# Designing a minibinder against L1c

A binder for this site on L1c, from Dikarya, faces two kinds of chemistry. Aromatic and aliphatic side chains offer surface to bury, while a neighbouring acidic tail carries charges that need either water or polar partners. Our starting point is a helical minibinder of 92 residues.

Target sequence: MAPNTSRKQKITKTFTVDVSSPVENGVFDPASYAKYLIDHIKVDGAIGNLGNDVTVEENGNVVTIVSTTKFSGKYLKYLTKKYLKKNQLRDWIRFVSSKTNQYKLAFYQVTPEDEEDEE

Starting binder: NREAERLIRRIKRLQRRLLEGITKNSRRRFRAIVLLQIQLQEVMRRMSEEEREEVRSQLSPRDVVRALSRVIPAEEVERRLARLGIRVFREQ

Co-folded model of the target and the binder:
């Protein structure tokens, strides 16, 4: 069995979340969201253990996560939904993928079914 | 502003349906009105103050709260709107 040196090779992934829409509505603070992510991302099963493996920064209305450890868009979505629930925005704001590892927060759209009787 | 006018018409139509009591999915209509109000506020941020006053003259906050109060108590309506930055409960 070949030595498992690939386990020590780290691949850097960059994720972005554009939060401009709820910020412009005055209901969202990018710094608060970034701090929430810093405080709740688990590395090796522990929160508060980011070290050099994960960085979270906000620049204007874009929050950027750079990770060399196991971190996925699904995990980012999970944490973001928890943050939105904590701030009572979960029913109004959705986490939307625009591209691979690029996301945005958007208010739900009103559909014709929302405006018309369905019966 | 044509976009604002369309949003106002949609909001007023939904308000009428709630007040008439003929819709079977009143919570869905509530949600739609709130979302349309948010969209209208986004449009209004790009307007002049004079244009904003015109919009406010076309949509009575009292009528919005009255319609939404058919679904949940008025104080809960006001609480939810405040959390979303919607200023429709301060007229009266």

All structures and outcomes here are computed predictions, plausible but untested by experiment.

Binder helix 2 lies across the target's W92, F107, Y108 and V110. One end meets target E24 and N25, and the other joins helix 1 in facing the acidic tail, E113 to E119. Helix 5 sits beside target Q88 and W92. Each candidate is built on the running best, initially the starting binder, and its mutations carry forward only if it takes over that role.

## R29Q and R31K

These mutations leave the binder's predicted hold on the target about as it was. On helix 2, Q29 gives up arginine's backbone hydrogen bonds to the tail and its salt bridge with target D117. K31 loses target Y108 but stays against W92 and hydrogen-bonds to the D91 backbone. Gains may offset losses, or the lost contacts may matter little.

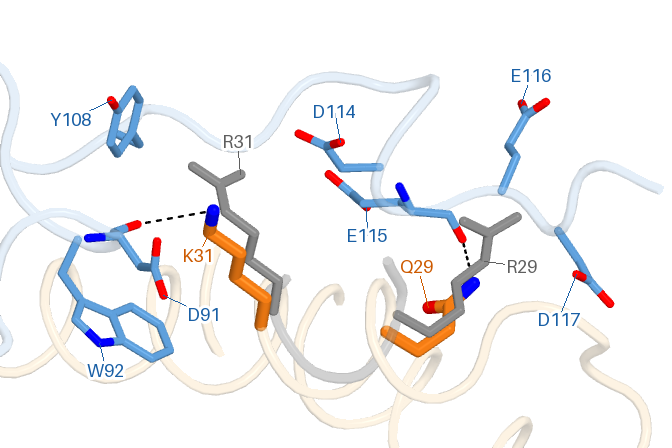
R29Q and R31K near target D91, W92, Y108 and D114 to D117, with old side chains gray, new ones orange and target residues blue. These views use one predicted model apiece and draw its polar contacts as dashes; only those that persist from model to model count as bonds in the text.

## L36F and R83K

With this pair, predicted binding is greatly diminished. F36 on helix 2 keeps contact with target V110 and reaches E115, putting a nonpolar ring beside a charge. K83 on helix 5 rests against target N87 and Q88 but loses the hydrogen bond to Q88. Either change could be costly.

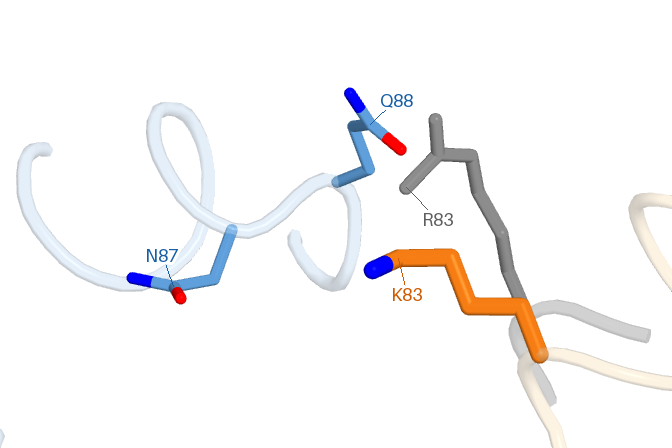
R83K beside target N87 and Q88.

## R29N and R31I

These mutations likely make a far looser binder than the running best. The arginines engage the target's tail and its W92 and Y108, whereas the candidate cannot be placed reliably. Since glutamine and lysine are tolerated here, the shorter replacements may lack reach, or position 31 may need its charge.

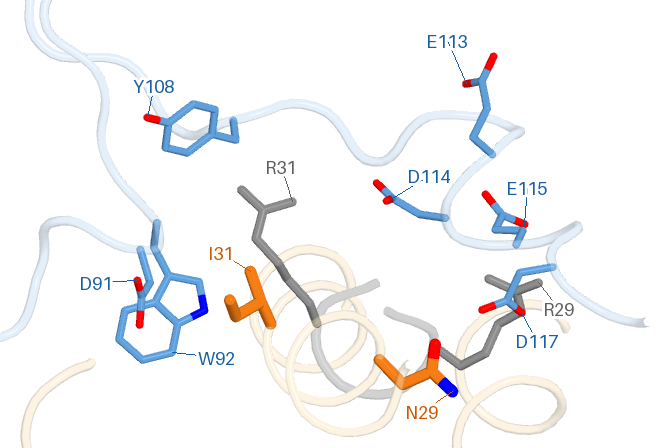
R29N and R31I with target W92, Y108 and nearby acidic residues.

## R31V and L84S

The predicted outcome for target engagement is a large loss. Binder R31 and L84 meet target W92 from helices 2 and 5. No dependable bound structure emerges for the candidate, but shrinking both side chains plausibly uncovers the tryptophan ring.

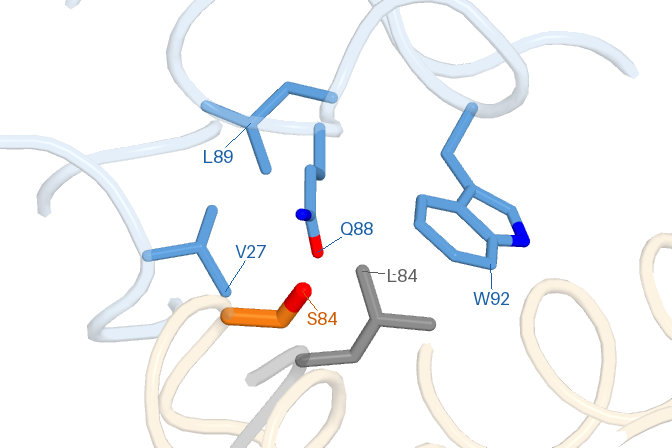
L84S among target V27, Q88, L89 and W92.

## L35Y and E42Y

The two tyrosines leave the modelled hold much looser. Binder L35 nestles among target W92, Y108 and V110, while binder E42 hydrogen-bonds to target N25. Bulky rings may fit neither setting, although the candidate's placement is too uncertain to show this.

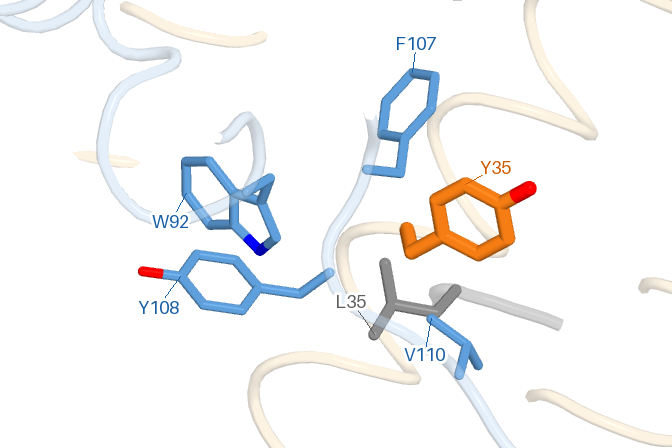
L35Y with target W92, F107, Y108 and V110.

## R13K and R45F

With these mutations, computed binding is diminished. K13 on helix 1 loses the salt bridge to target E115. On helix 2, F45 only grazes target E24 and N25, and its ring cannot replace arginine's hydrogen bonds to them. Both losses could contribute.

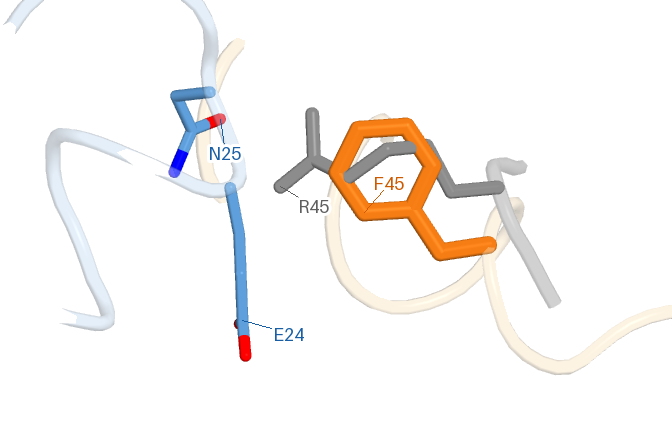
R45F beside target E24 and N25.

## I38L and Q39M

This pair likely makes the binder far looser. On helix 2, I38 lies against target F107, and Q39 only brushes target Q109 and V110. The candidate has no trustworthy bound arrangement, so contacts cannot explain why such modest changes cost so much.

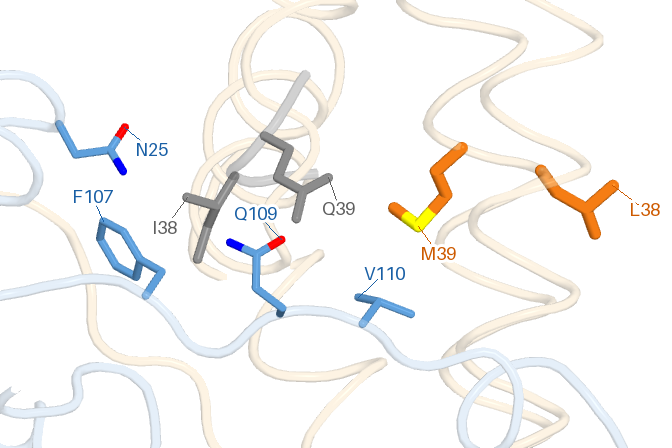
I38L and Q39M laid onto the running best's pose, near target N25, F107, Q109 and V110.

## R28H and R45W

The result is a large loss in predicted engagement. On helix 2, the shorter, mostly neutral H28 forfeits salt bridges with target E113 and D114. W45 covers target E24 and N25 without arginine's hydrogen bonds. Removing polar anchors from both ends of the helix may explain the size of the effect.

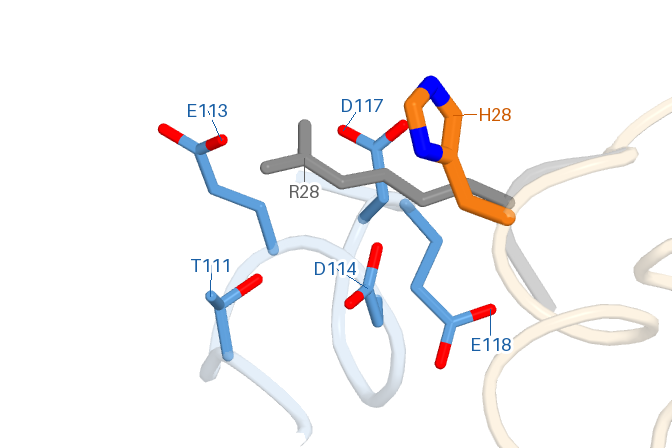
R28H near target T111, E113, D114, D117 and E118.

## K24T and R45M

These mutations leave the expected hold looser. In a binder loop, T24 trades contact with target E119 for a hydrogen bond from its backbone to D117. M45 lies against target E24 and N25 but forms no hydrogen bonds, again suggesting that nonpolar contact is a poor substitute for this arginine.

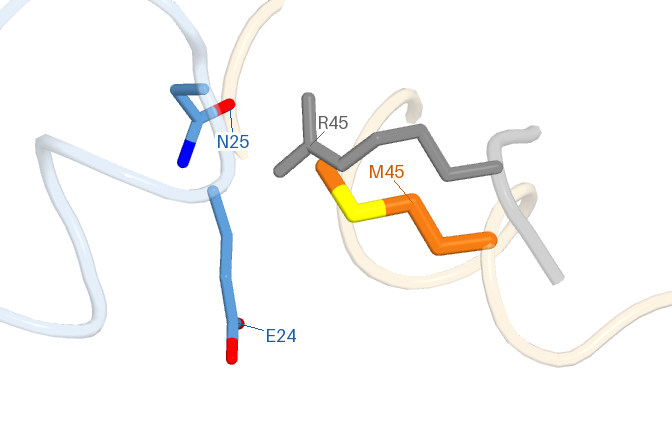
R45M beside target E24 and N25.

## N25R and E42Q

With this pair, predicted binding is enhanced, and the candidate becomes the running best. Binder position 25, at the start of helix 2, previously had no lasting partner and now reaches target E118. Q42 retains the hydrogen bond to target N25 and adds close contact with it. Elsewhere, binder R80 gains a salt bridge to target D91, and binder R13 replaces R29 in pairing with target D117. Both mutations make the binder more positive, which plausibly suits this acidic site, but their contributions cannot be separated.

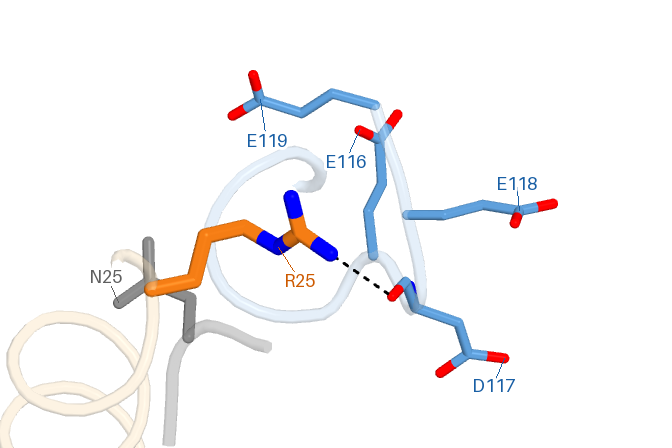
Binder N25R beside target E116 to E119.

## G21R and A74P

These mutations likely make a looser binder than the new running best. Neither position steadily touches the target before or after, yet binder R83 loses its contacts with target V27 and L89. Proline may disturb helix 5, which carries R83, though an effect of the loop mutation G21R cannot be excluded.

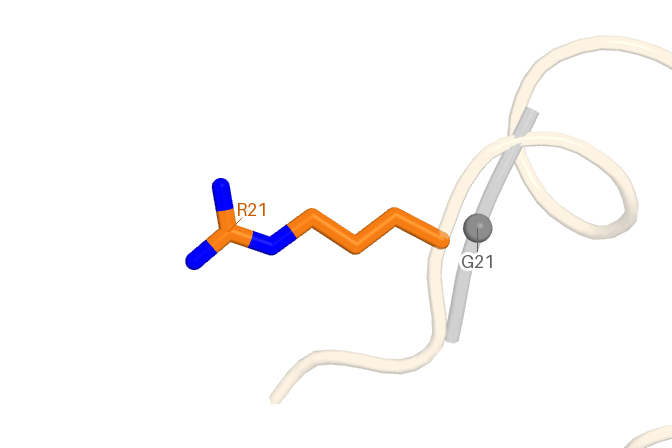
G21R, with no target residue close enough to draw.

## L14F and L36A

The computed outcome for engagement is a loss. F14 on helix 1 gives up leucine's contact with target E115, and the small A36 no longer reaches target V110. Contacts along the tail reshuffle, and binder R80 parts from target D91. Together with the L36F candidate, this hints that position 36 prefers a medium-sized side chain.

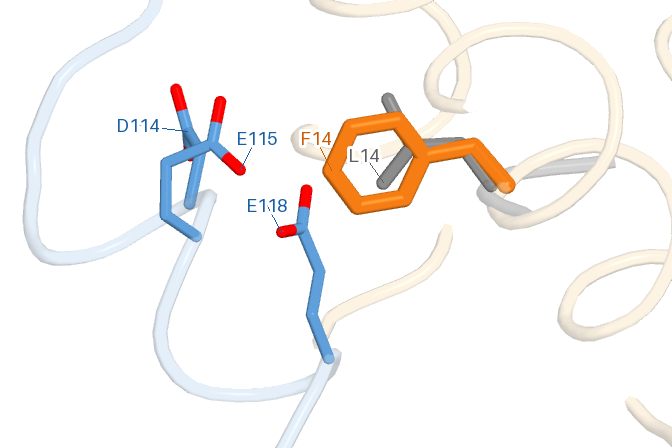
L14F near target D114, E115 and E118.

## R79S and R83L

This pair leaves the predicted hold looser. On helix 5, R79 has only a glancing contact with target Q88 to lose. R83, however, hydrogen-bonds to the backbone of target V27 and N87, which a leucine side chain cannot do. Those bonds may account for the decline, as may the reduced positive charge.

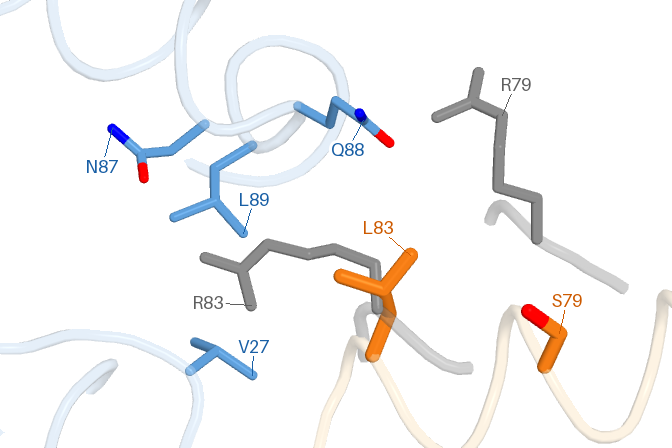
R79S and R83L near target V27, N87, Q88 and L89.

## G21R and Q41K

With these mutations, modelled binding is enhanced, and both join the running best. R21 still finds no steady partner. On helix 2, K41 hydrogen-bonds to both the side chain and the backbone of target N25, where glutamine made no lasting contact. Binder I38 gains contacts with target N25 and W92, while binder R31 exchanges W92 for a salt bridge with target D114. Lysine's reach offers the most direct explanation, although neither mutation is tested alone.

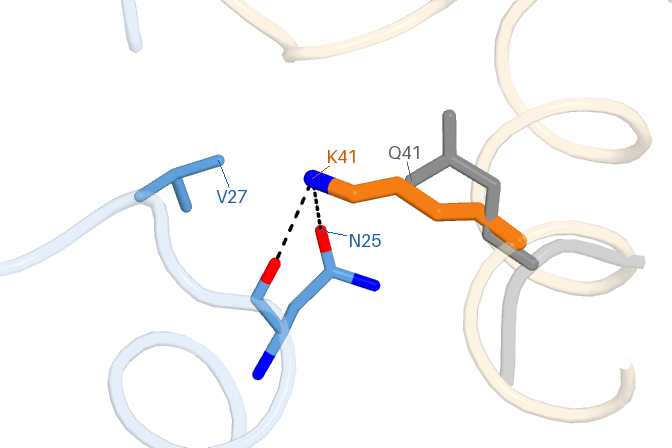
Q41K beside target N25 and V27.

## R25H and I38L

This pair likely makes the binder neither tighter nor looser. H25 still touches target E118 but loses arginine's salt bridges to E116 and E118, suggesting that these are dispensable. L38 preserves isoleucine's contacts with target N25, W92 and F107. That casts suspicion on Q39M in the earlier pairing, though the surrounding design has since changed.

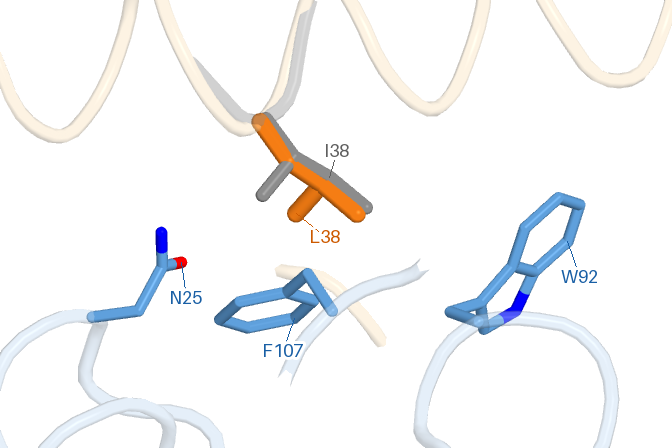
I38L with target N25, W92 and F107.

## F30I and R45Q

The expected outcome for engagement is a large loss. F30 on helix 2 only skims target W92, while binder R45 hydrogen-bonds to the target's E24 backbone. The candidate's position is unresolved. Glutamine may be too short to replace arginine, or F30 may support the binder's own fold.

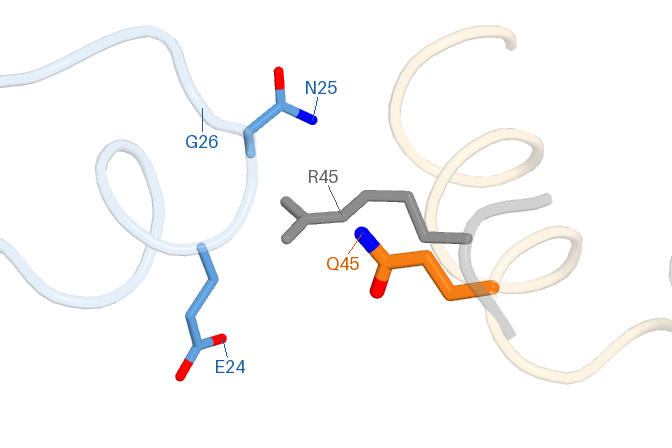
R45Q laid onto the running best's pose, near target E24, N25 and G26.

## R29L and L35F

These mutations leave the predicted hold far looser, with no reliable bound geometry. L29 cannot supply arginine's hydrogen bond to the target's E116 backbone. Position 35 again receives a ring where leucine fits among target W92, Y108 and V110, so crowding is a reasonable inference.

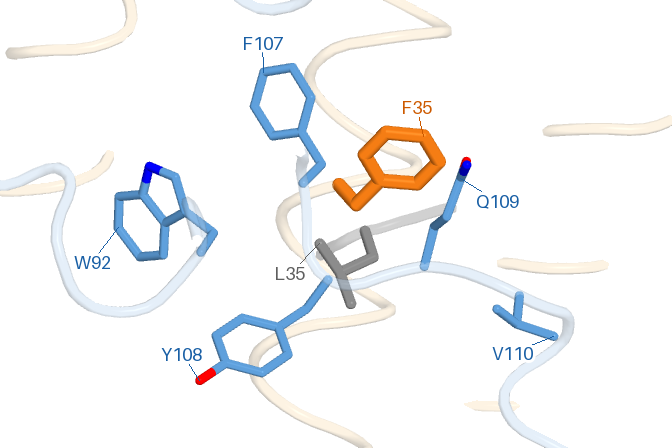
L35F with target W92 and F107 to V110.

## R17V and R28K

With this pair, computed binding appears essentially unaffected. V17 on helix 1 loses the salt bridge to target D117, and K28 keeps only faint contact with target E113 and D114. Unlike histidine, lysine retains a full positive charge, which may suffice near a presumably flexible tail.

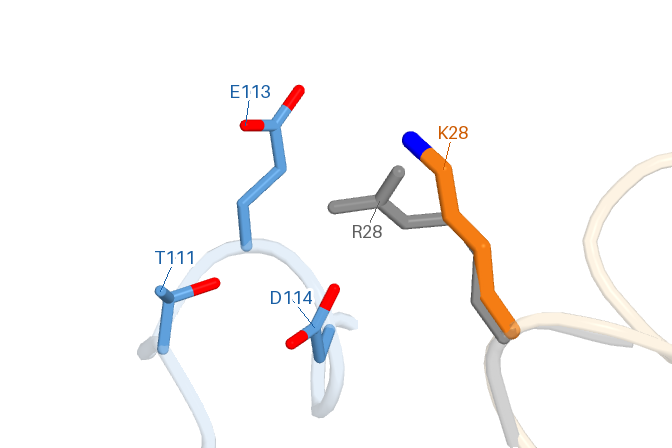
R28K near target T111, E113 and D114.

## The resulting design and the target's preferences

The overall best carries G21R, N25R, Q41K and E42Q, and is predicted to bind far better than the starting design.

Final binder: NREAERLIRRIKRLQRRLLERITKRSRRRFRAIVLLQIQLKQVMRRMSEEEREEVRSQLSPRDVVRALSRVIPAEEVERRLARLGIRVFREQ

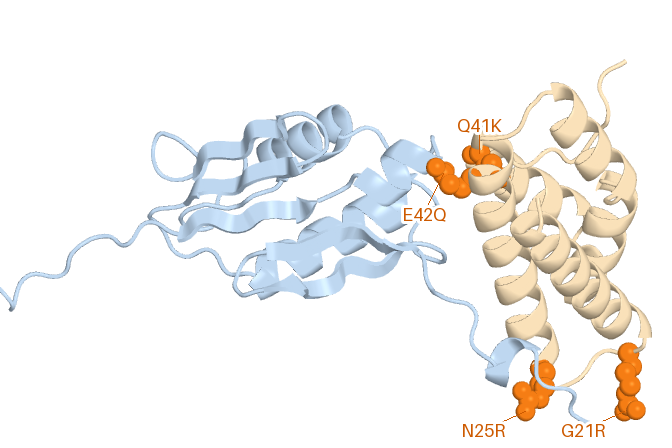
The final complex, with the target pale blue, the binder pale orange and side chains that differ from the start as orange spheres.

Because mutations come in pairs, preferences at single positions remain inferences. The predictions favor medium-sized aliphatic side chains at binder positions 34, 35, 36, 38 and 84, covering target W92, F107, Y108 and V110. Around this core they favor long hydrogen-bond donors: binder K41, Q42 and R45 facing target E24 and N25, and binder R83 facing the backbone of target V27 and N87. Binder position 31 suits arginine or lysine. Positive side chains suit the acidic tail, although several individual salt bridges there seem expendable.

The changes to avoid, on these predictions, are aromatic rings at binder positions 35 and 36, shorter side chains at 31, 36 and 84, and replacement of the arginines at 45 and 83.